# Tuning a nanobody against HisH, change by change

The target was HisH from Alphaproteobacteria, the glutamine-hydrolysing subunit of imidazole glycerol phosphate synthase.

Target sequence: MNIGIIDYGSGNLHSVHNAVRHAAAETNRDDHILRVTTAAELAACDQIILPGVGHFADCIAGLAAVDGLIETLNELVQEKARPFLGICVGMQLLADTGTEGGKTIAGLGWIPGQVKHLAGLIPTGDAASLKIPHMGWNHLHQHQPEHAVLANLPAQTQVYFVHSYMFELARSSDCLASASYGVDIPALIGRDNVLATQFHPEKSQQAGQIFLAGFLRWRP

The binder was a 125-residue nanobody (VHH). Both chains are numbered sequentially, with no antibody numbering scheme.

Starting nanobody: DVQLVESGGGLVQPGGSLRLSCAASGRTSSIYITGWFRQAPGKEREFVVAIFWNGVTHDAVSLEGRFTISRDNAKNTVYLQINSLRPEDTAVYYCASSRSLILDSSNFLERMDYWGQGTLVTVSS

The two are predicted to dock like this:
């Protein structure tokens, strides 16, 4: 199977590529892990991984700058139902919109909701001392533990977070797992063939590897 | 260049509904955002609702969902459906579009590339 990791110029993808390669080797499958930089390369992929770091606007602009990439991504994921994983900002890009400093940018629009800064979402008062970004290990509260990508994760699993914005979901049923940080943060979201994590599986050691192996085996 | 022509304004009763149209002509192939704005007498122009290239919409929270944008790509026309009209909705309604990917609610007058001439909506008391 061809597993595409989209490289649209947004940050260092080395850790994601290594983590996916390690997880694929543990499945004993003849998978090819591809760094995708063109729409033509993307079109050949059977599973798709969209990482992202930095700002929502920069990531959308990076995708838009690659001729035909967003159109091909929409076709493969929304029409042809290829399994998809978004990571960190790659999760946030699935929203209807992202808002940064009074600016609103359309996301891919695959999962209803908006991406907003944590400071505006954490209640004032008792949680006023929480630092942003949300950075470090936190507990993953599984809402759908029977889901194929969660089934092998222990109930008290911790994973690594580093983010200043969160995906405010319009539908709670799209939240497969959450973390508490002054507010309930969607940590793993999904619908049909689409999954995305706010945490970094590539930085979450054994838990991240178990999760990635689950994604690679996932046949939604 | 792009030309935008609004139509559909007029006098309506409170509680009524109205549908505005914005017909676009010219080189529309790199327009990423089309939106509706309004300017009440003596007030600054304000954002109402926008539609993005991928069909996602974004509205001003203060308007409580009474304003719905839609698009007919075959006709190069964007619509504004206004429901449950109130006297405070009396304004000139403007259509605008941009080649930018970003809707900047704090600087939209400068960021929107093309503006229509506006259509007047009057809600009687």
């Amino acid at each position: 199977m061809n597993i595409g990791i989209i490289d649209y110029g947004s940050g260092n993808l080395h850790s994601v590529h290594n983590a996916v390669r390690h997880a694929a080797a543990e499945t004993n499958r003849d998978d090819h892990i591809l760094r995708v930089t063109t729409a033509a390369e993307l079109a050949a992929c059977d599973q798709i991984i969209l990482p992202g770091v930095g700002h929502f606007a920069d990531c959308i602009a990076g995708l838009a700058a690659v001729d035909g990439l967003i159109e091909t991504l929409n076709e493969l994921v929304q029409e042809k139902a290829r399994p998809f994983l978004g990571i960190c900002v790659g999760m946030q890009l699935l929203a209807d919109t992202g808002t940064e400093g009074g600016k609103t940018i359309a996301g891919l629009g695959w999962i209803p909701g908006q991406v907003k800064h944590l400071a505006g979402l954490i209640p004032t008062g008792d949680a006023a001392s929480l630092k942003i970004p949300h950075m470090g290990w936190n507990h993953l509260h599984q809402h759908q533990p029977e889901h194929a990508v969660l089934a092998n994760l222990p109930a008290q699993t911790q994973v690594y977070f580093v983010h200043s914005y969160m995906f405010e979901l319009a539908r709670s049923s799209d939240c497969l797992a959450s973390a508490s940080y002054g507010v309930d943060i969607p940590a793993l979201i999904g619908r049909d063939n689409v999954l995305a994590t706010q945490f970094h599986p590539e930085k979450s050691q054994q838990a991240g590897q178990i999760f990635l192996a689950g994604f690679l085996r996932w046949r939604p | 260049d792009v030309q935008l022509v609004e139509s559909g304004g007029g006098l309506v009763q409170p509680g009524g509904s109205l549908r505005l149209s914005c017909a676009a002509s010219g080189r529309t192939s790199s327009i990423y955002i089309t939106g509706w704005f309004r300017q009440a007498p003596g007030k600054e122009r304000e954002f109402v609702v926008a539609i993005f290239w991928n069909g996602v919409t974004h509205d001003a929270v203060s308007l409580e969902g009474r304003f719905t944008i839609s698009r007919d790509n075959a006709k190069n026309t964007v619509y504004l459906q206004i429901n449950s009209l109130r006297p405070e909705d009396t304004a000139v309604y403007y259509c605008a579009s941009s080649r930018s990917l970003i809707l900047d609610s704090s600087n939209f007058l400068e960021r929107m590339d093309y503006w229509g001439q506006g259509t007047l909506v009057t809600v009687s008391s």

The site on HisH combined a largely helical stretch (I60 to N74) with neighbouring strands and loops (A95 to T97 and G102 to G109). At the start, the nanobody's CDR2 lay against target I70, D96, T104, A106 and G107, while its CDR3 ran along target G102 to I105.

All structures and effects described here came from computation, and none was measured in an experiment. Each trial changed the nanobody and was compared with the best design so far, called the parent.

## Trial 1: L101V and L103T

Both changes put shorter, β-branched side chains into CDR3. L101 had only grazed target A61, A64, T104 and I105, while L103 formed a backbone-to-backbone hydrogen bond with target T104.

The modelled interaction got weaker, and the parent was kept. The variant could not be placed reliably, so its contacts were unknown. A backbone bond needs no particular side chain, but branching near the backbone may have reshaped the loop that presented it. Either change could have been responsible.

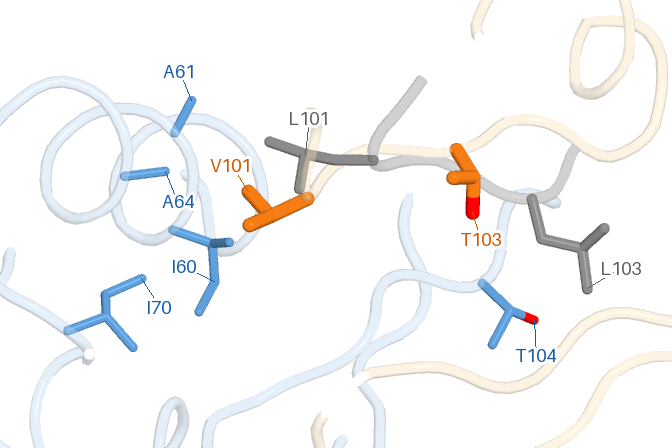
L101V and L103T near target I60, A61, A64, I70 and T104, with old side chains in gray, new ones in orange and target residues in blue. Each close-up shows one of several predicted models, with close polar atoms joined by dashes; the discussion ignores those that don't recur across predictions.

## Trial 2: W53F and S105H

In CDR2, W53 had packed against target I70. In CDR3, S105 had hydrogen-bonded to the backbone of target G102.

This pair was predicted to bind better and became the parent. F53 still rested on I70, H105 had no consistent partner, and binder L101 gained a backbone-to-backbone hydrogen bond with target A106. The smaller ring may have preserved the hydrophobic contact while letting CDR3 settle closer, though neither change was tested alone.

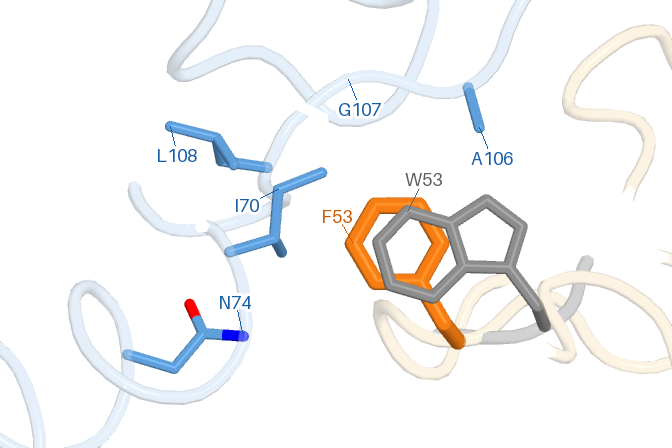
W53F beside target I70, N74, A106, G107 and L108.

## Trial 3: N54L and L103Y

N54 in CDR2 had hydrogen-bonded to the backbones of target D96 and G107 and lain against L108 and G109. Binder L103 had supplied the backbone bond to target T104.

The variant was predicted to bind much worse and was dropped, with no dependable binding geometry to inspect. Leucine is close to asparagine in size, but its side chain cannot hydrogen-bond, so it probably left target backbone groups unsatisfied. The bulkier tyrosine at 103 may have added to the loss.

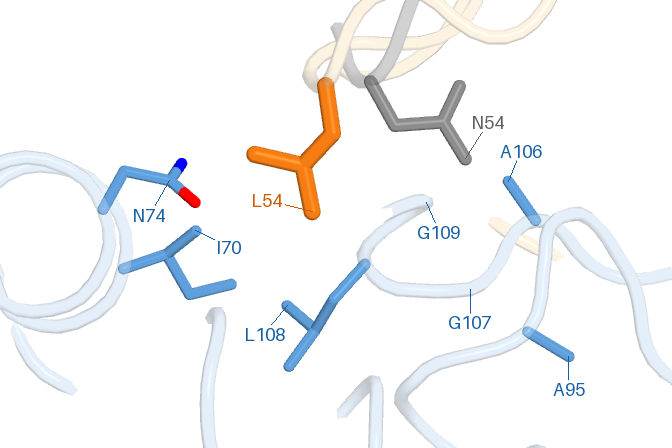
N54L among target A95, A106, G107, L108 and G109.

## Trial 4: S30G and Y32T

These changes were in CDR1, facing the target's helical stretch. S30 had only brushed target D67 and E71. Y32 had hydrogen-bonded to the backbone of target A64 and packed against A64 and I70.

The modelled interaction became far weaker, so the parent stayed. No clear pose emerged. Threonine retains a hydroxyl but has neither the reach nor the flat surface of tyrosine, and glycine may also have loosened the loop.

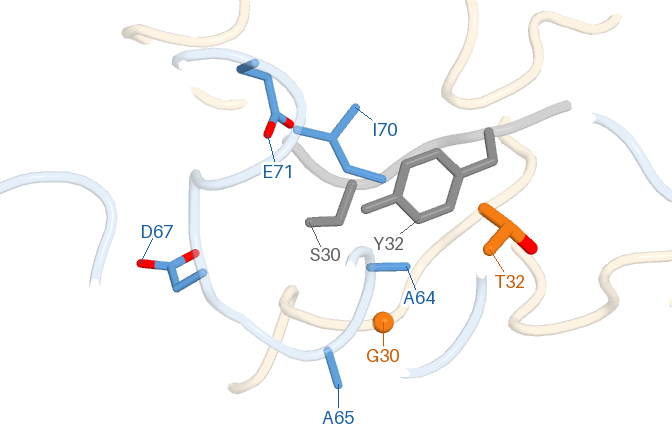
Y32T and S30G facing target A64, A65, D67, I70 and E71.

## Trial 5: I102T and L103D

Binder I102 had packed against target K103, and binder L103 had been paired with the backbone of target T104. Both changes made CDR3 more polar.

Together they were predicted to be severely damaging and were discarded. The model found no trustworthy placement. Aspartate is poorly suited to strand-like conformations and costly to bury, so it could have upset the backbone pairing, but this trial alone could not assign the blame.

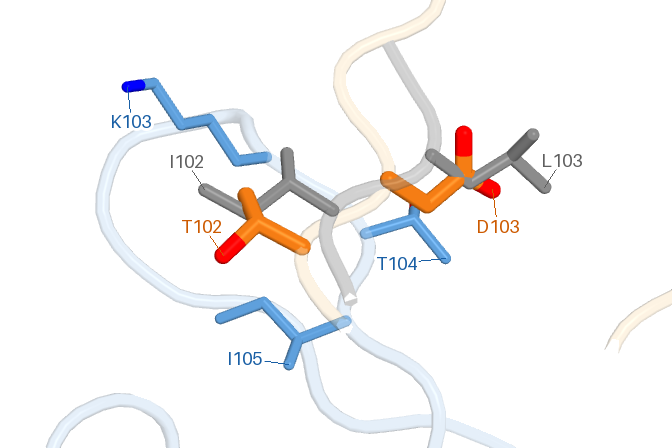
I102T and L103D along target K103, T104 and I105.

## Trial 6: F53T and L103T

Threonine replaced both F53, which had covered target I70, and L103, whose backbone had bonded to target T104.

Predicted binding fell sharply, and the parent was retained. The pose was again uncertain. Threonine was probably too small and polar to cover I70 as a ring did. L103T had now appeared in two weaker variants, which made it suspect, although it had a companion change each time.

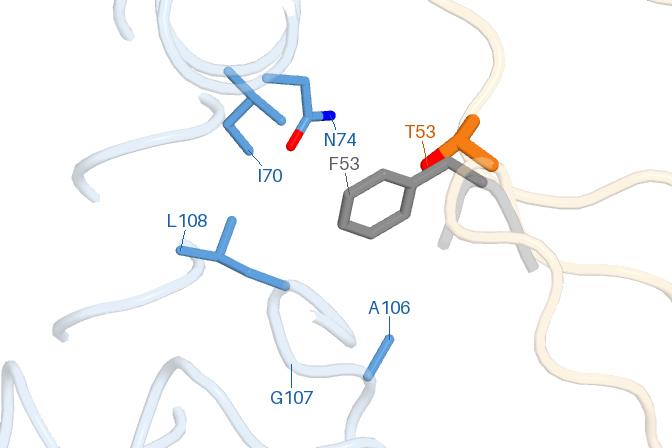
F53T, with the variant laid onto the parent's pose, near target I70, N74 and A106.

## Trial 7: Y32L

This single change put a purely hydrophobic side chain at position 32. The tyrosine had packed against target A64 and I70 and hydrogen-bonded to the A64 backbone.

The design was predicted to bind far worse and was set aside. It had no convincing pose, but the loss could be traced to one position. Hydrophobicity alone was evidently insufficient. Both leucine here and threonine in trial 4 lacked tyrosine's ring and length, which suggested that those features mattered.

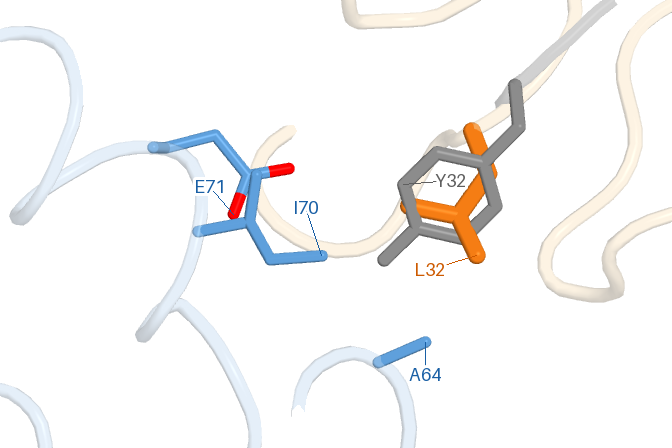
Y32L next to target A64, I70 and E71.

## Trial 8: V56F and I102L

V56 in CDR2 had rested on target D96, and I102 in CDR3 on target K103. One change added bulk, and the other moved a branch point away from the backbone.

The modelled interaction weakened greatly, and neither change was kept. Without a reliable pose, the cause remained open. Phenylalanine may have been too large beside D96, or losing the β-branch at 102 may have disturbed the extended shape of CDR3.

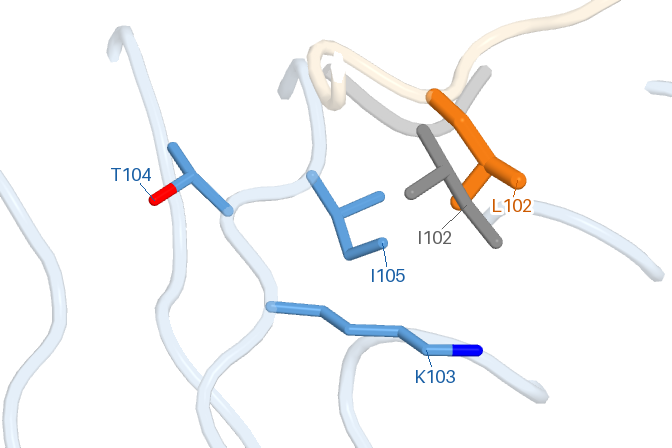
I102L beside target K103, T104 and I105.

## Trial 9: S30A and F52W

S30 had made only marginal contact with target D67 and E71, whereas F52 in CDR2 had packed against target A106.

This combination was predicted to be highly damaging, leaving the parent in place. The variant could not be positioned with any certainty. Because serine had contributed little contact, crowding by the larger tryptophan seemed the likelier cause, though that was not isolated.

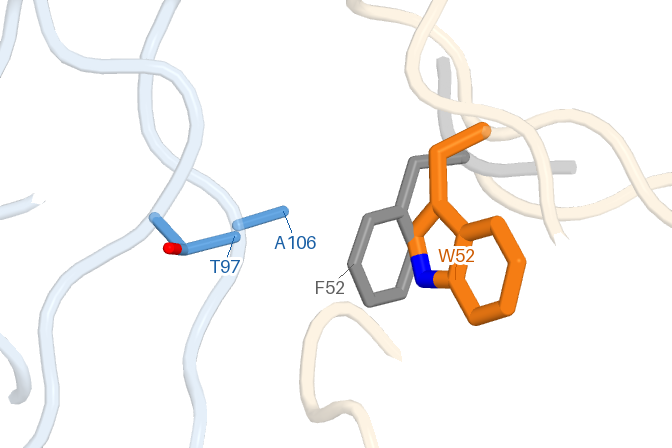
F52W near target T97 and A106.

## Trial 10: S30R and S106N

Binder S30 had sat at the edge of the interface, just reaching the acidic target residues D67 and E71. Binder S106 in CDR3 had no regular contact with the target.

The modelled interaction got stronger, and both changes were carried forward. R30 formed a salt bridge with target D67 and hydrogen-bonded to the backbone of A64, while N106 only skimmed target G102. Elsewhere, binder L101 gained packing against target A106, and binder H105 a hydrogen bond to target T104. A long, positive side chain suited the acidic patch and plausibly explained much of the gain, but N106 may have helped arrange CDR3.

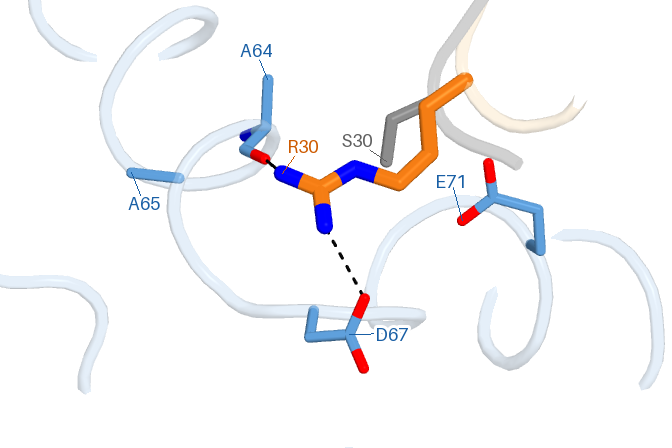
S30R facing target A64, A65, D67 and E71.

## Trial 11: I102T

The change at 102 from trial 5 was now made alone, on the updated parent. Here I102 had packed against target K103 and I105.

It was predicted to be advantageous and joined the parent. T102 touched the same residues, so the contacts did not explain the gain. Threonine keeps the β-branch that leucine lacked in trial 8, and its polarity may suit a spot beside a lysine. The result also pointed to L103D as the problem in trial 5, although the parents differed.

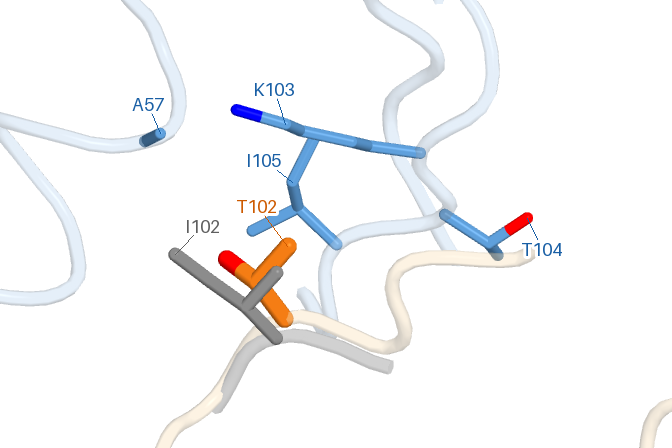
I102T against target K103, T104 and I105.

## Trial 12: F52I and F53H

These changes replaced the adjacent phenylalanines of CDR2. F52 had packed against target T97, T104 and A106, and F53 against target I70 and A106.

The variant was predicted to bind much worse and was not kept. No credible pose was obtained. Isoleucine lacks a flat ring, and histidine is smaller and more polar than phenylalanine, so either could have spoiled the hydrophobic packing around A106.

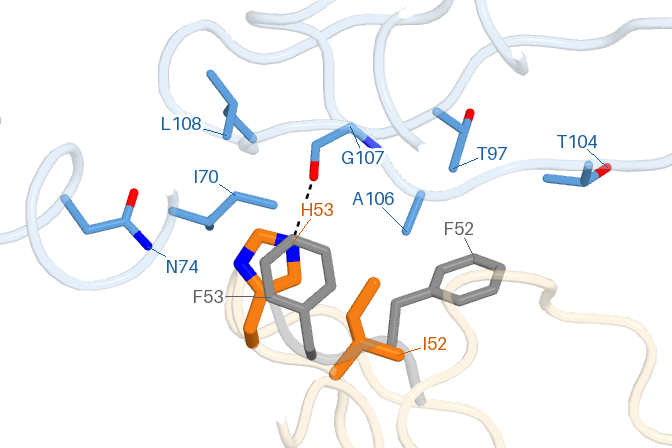
F53H and F52I near target I70, T97, T104 and A106.

## Trial 13: R111S and M112F

Both positions were late in CDR3. Binder R111 had placed a positive charge close to target K103, which is also positive. M112 had made no lasting target contact.

Predicted binding improved, and the pair was adopted. Neither S111 nor F112 contacted the target consistently, and binder H105 lost its packing against K103. Relief of charge repulsion was the simplest explanation, though F112 might have helped by supporting the loop from within the nanobody.

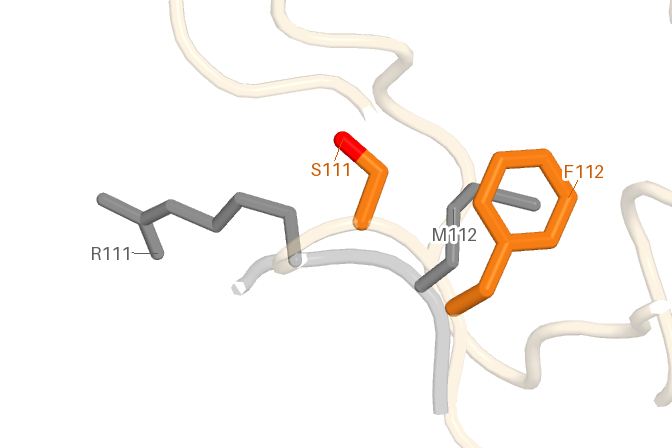
R111S and M112F, with no target residue close enough to be drawn.

## Trial 14: F108Y

This change added a hydroxyl to binder F108, a CDR3 residue that had no persistent contact with the target.

It was predicted to be tolerated, with about the same binding, so the parent stayed. Y108 did not engage the target either, which fitted a position outside the interface.

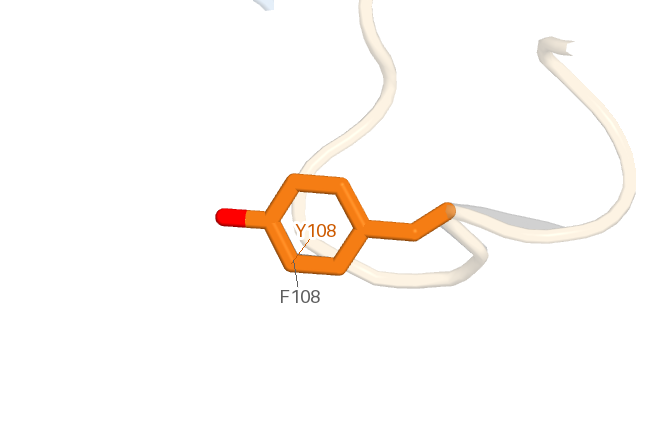
F108Y, with no target residue near enough to be shown.

## The best design

The best design came from trial 13 and carried S30R, W53F, I102T, S105H, S106N, R111S and M112F. It was predicted to bind far better than the starting nanobody, with a confidently modelled interface.

Final nanobody: DVQLVESGGGLVQPGGSLRLSCAASGRTSRIYITGWFRQAPGKEREFVVAIFFNGVTHDAVSLEGRFTISRDNAKNTVYLQINSLRPEDTAVYYCASSRSLTLDHNNFLESFDYWGQGTLVTVSS

Some contacts shifted along the way. In the final model, binder R30 kept its hydrogen bond to the target A64 backbone, but its salt bridge was no longer evident. Binder Y32 packed on A64 without its earlier hydrogen bond.

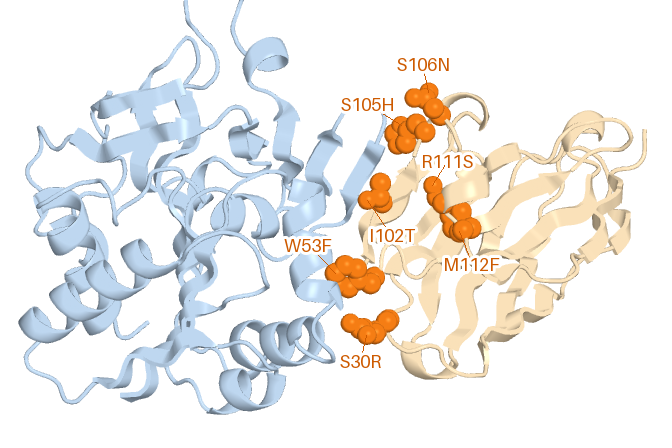
The final complex, with the target in pale blue, the binder in pale orange and side chains that differ from the start as orange spheres.

## What the predictions favored on this target

In CDR1, the predictions favored tyrosine at 32 against target A64, and arginine at 30, reaching the A64 backbone near acidic D67. In CDR2, they favored phenylalanines at 52 and 53 over target T97, T104, A106 and I70. Alongside these sat asparagine at 54, bonding to the backbones of target D96 and G107, and a compact valine at 56.

CDR3 relied on backbone pairing, with binder L101, L103 and H105 bonding to target A106, T104 and G102, respectively. The predictions favored keeping both leucines and placing a small, polar, β-branched threonine at 102.

They disfavored leucine in place of Y32 and, more tentatively, positive charge near target K103. Variants that replaced L103 or N54, enlarged 52 or 56, or lost the nonpolar rings at 52 or 53 were also predicted to bind worse. Those changes always came in pairs, so each warning is less certain than the one for Y32.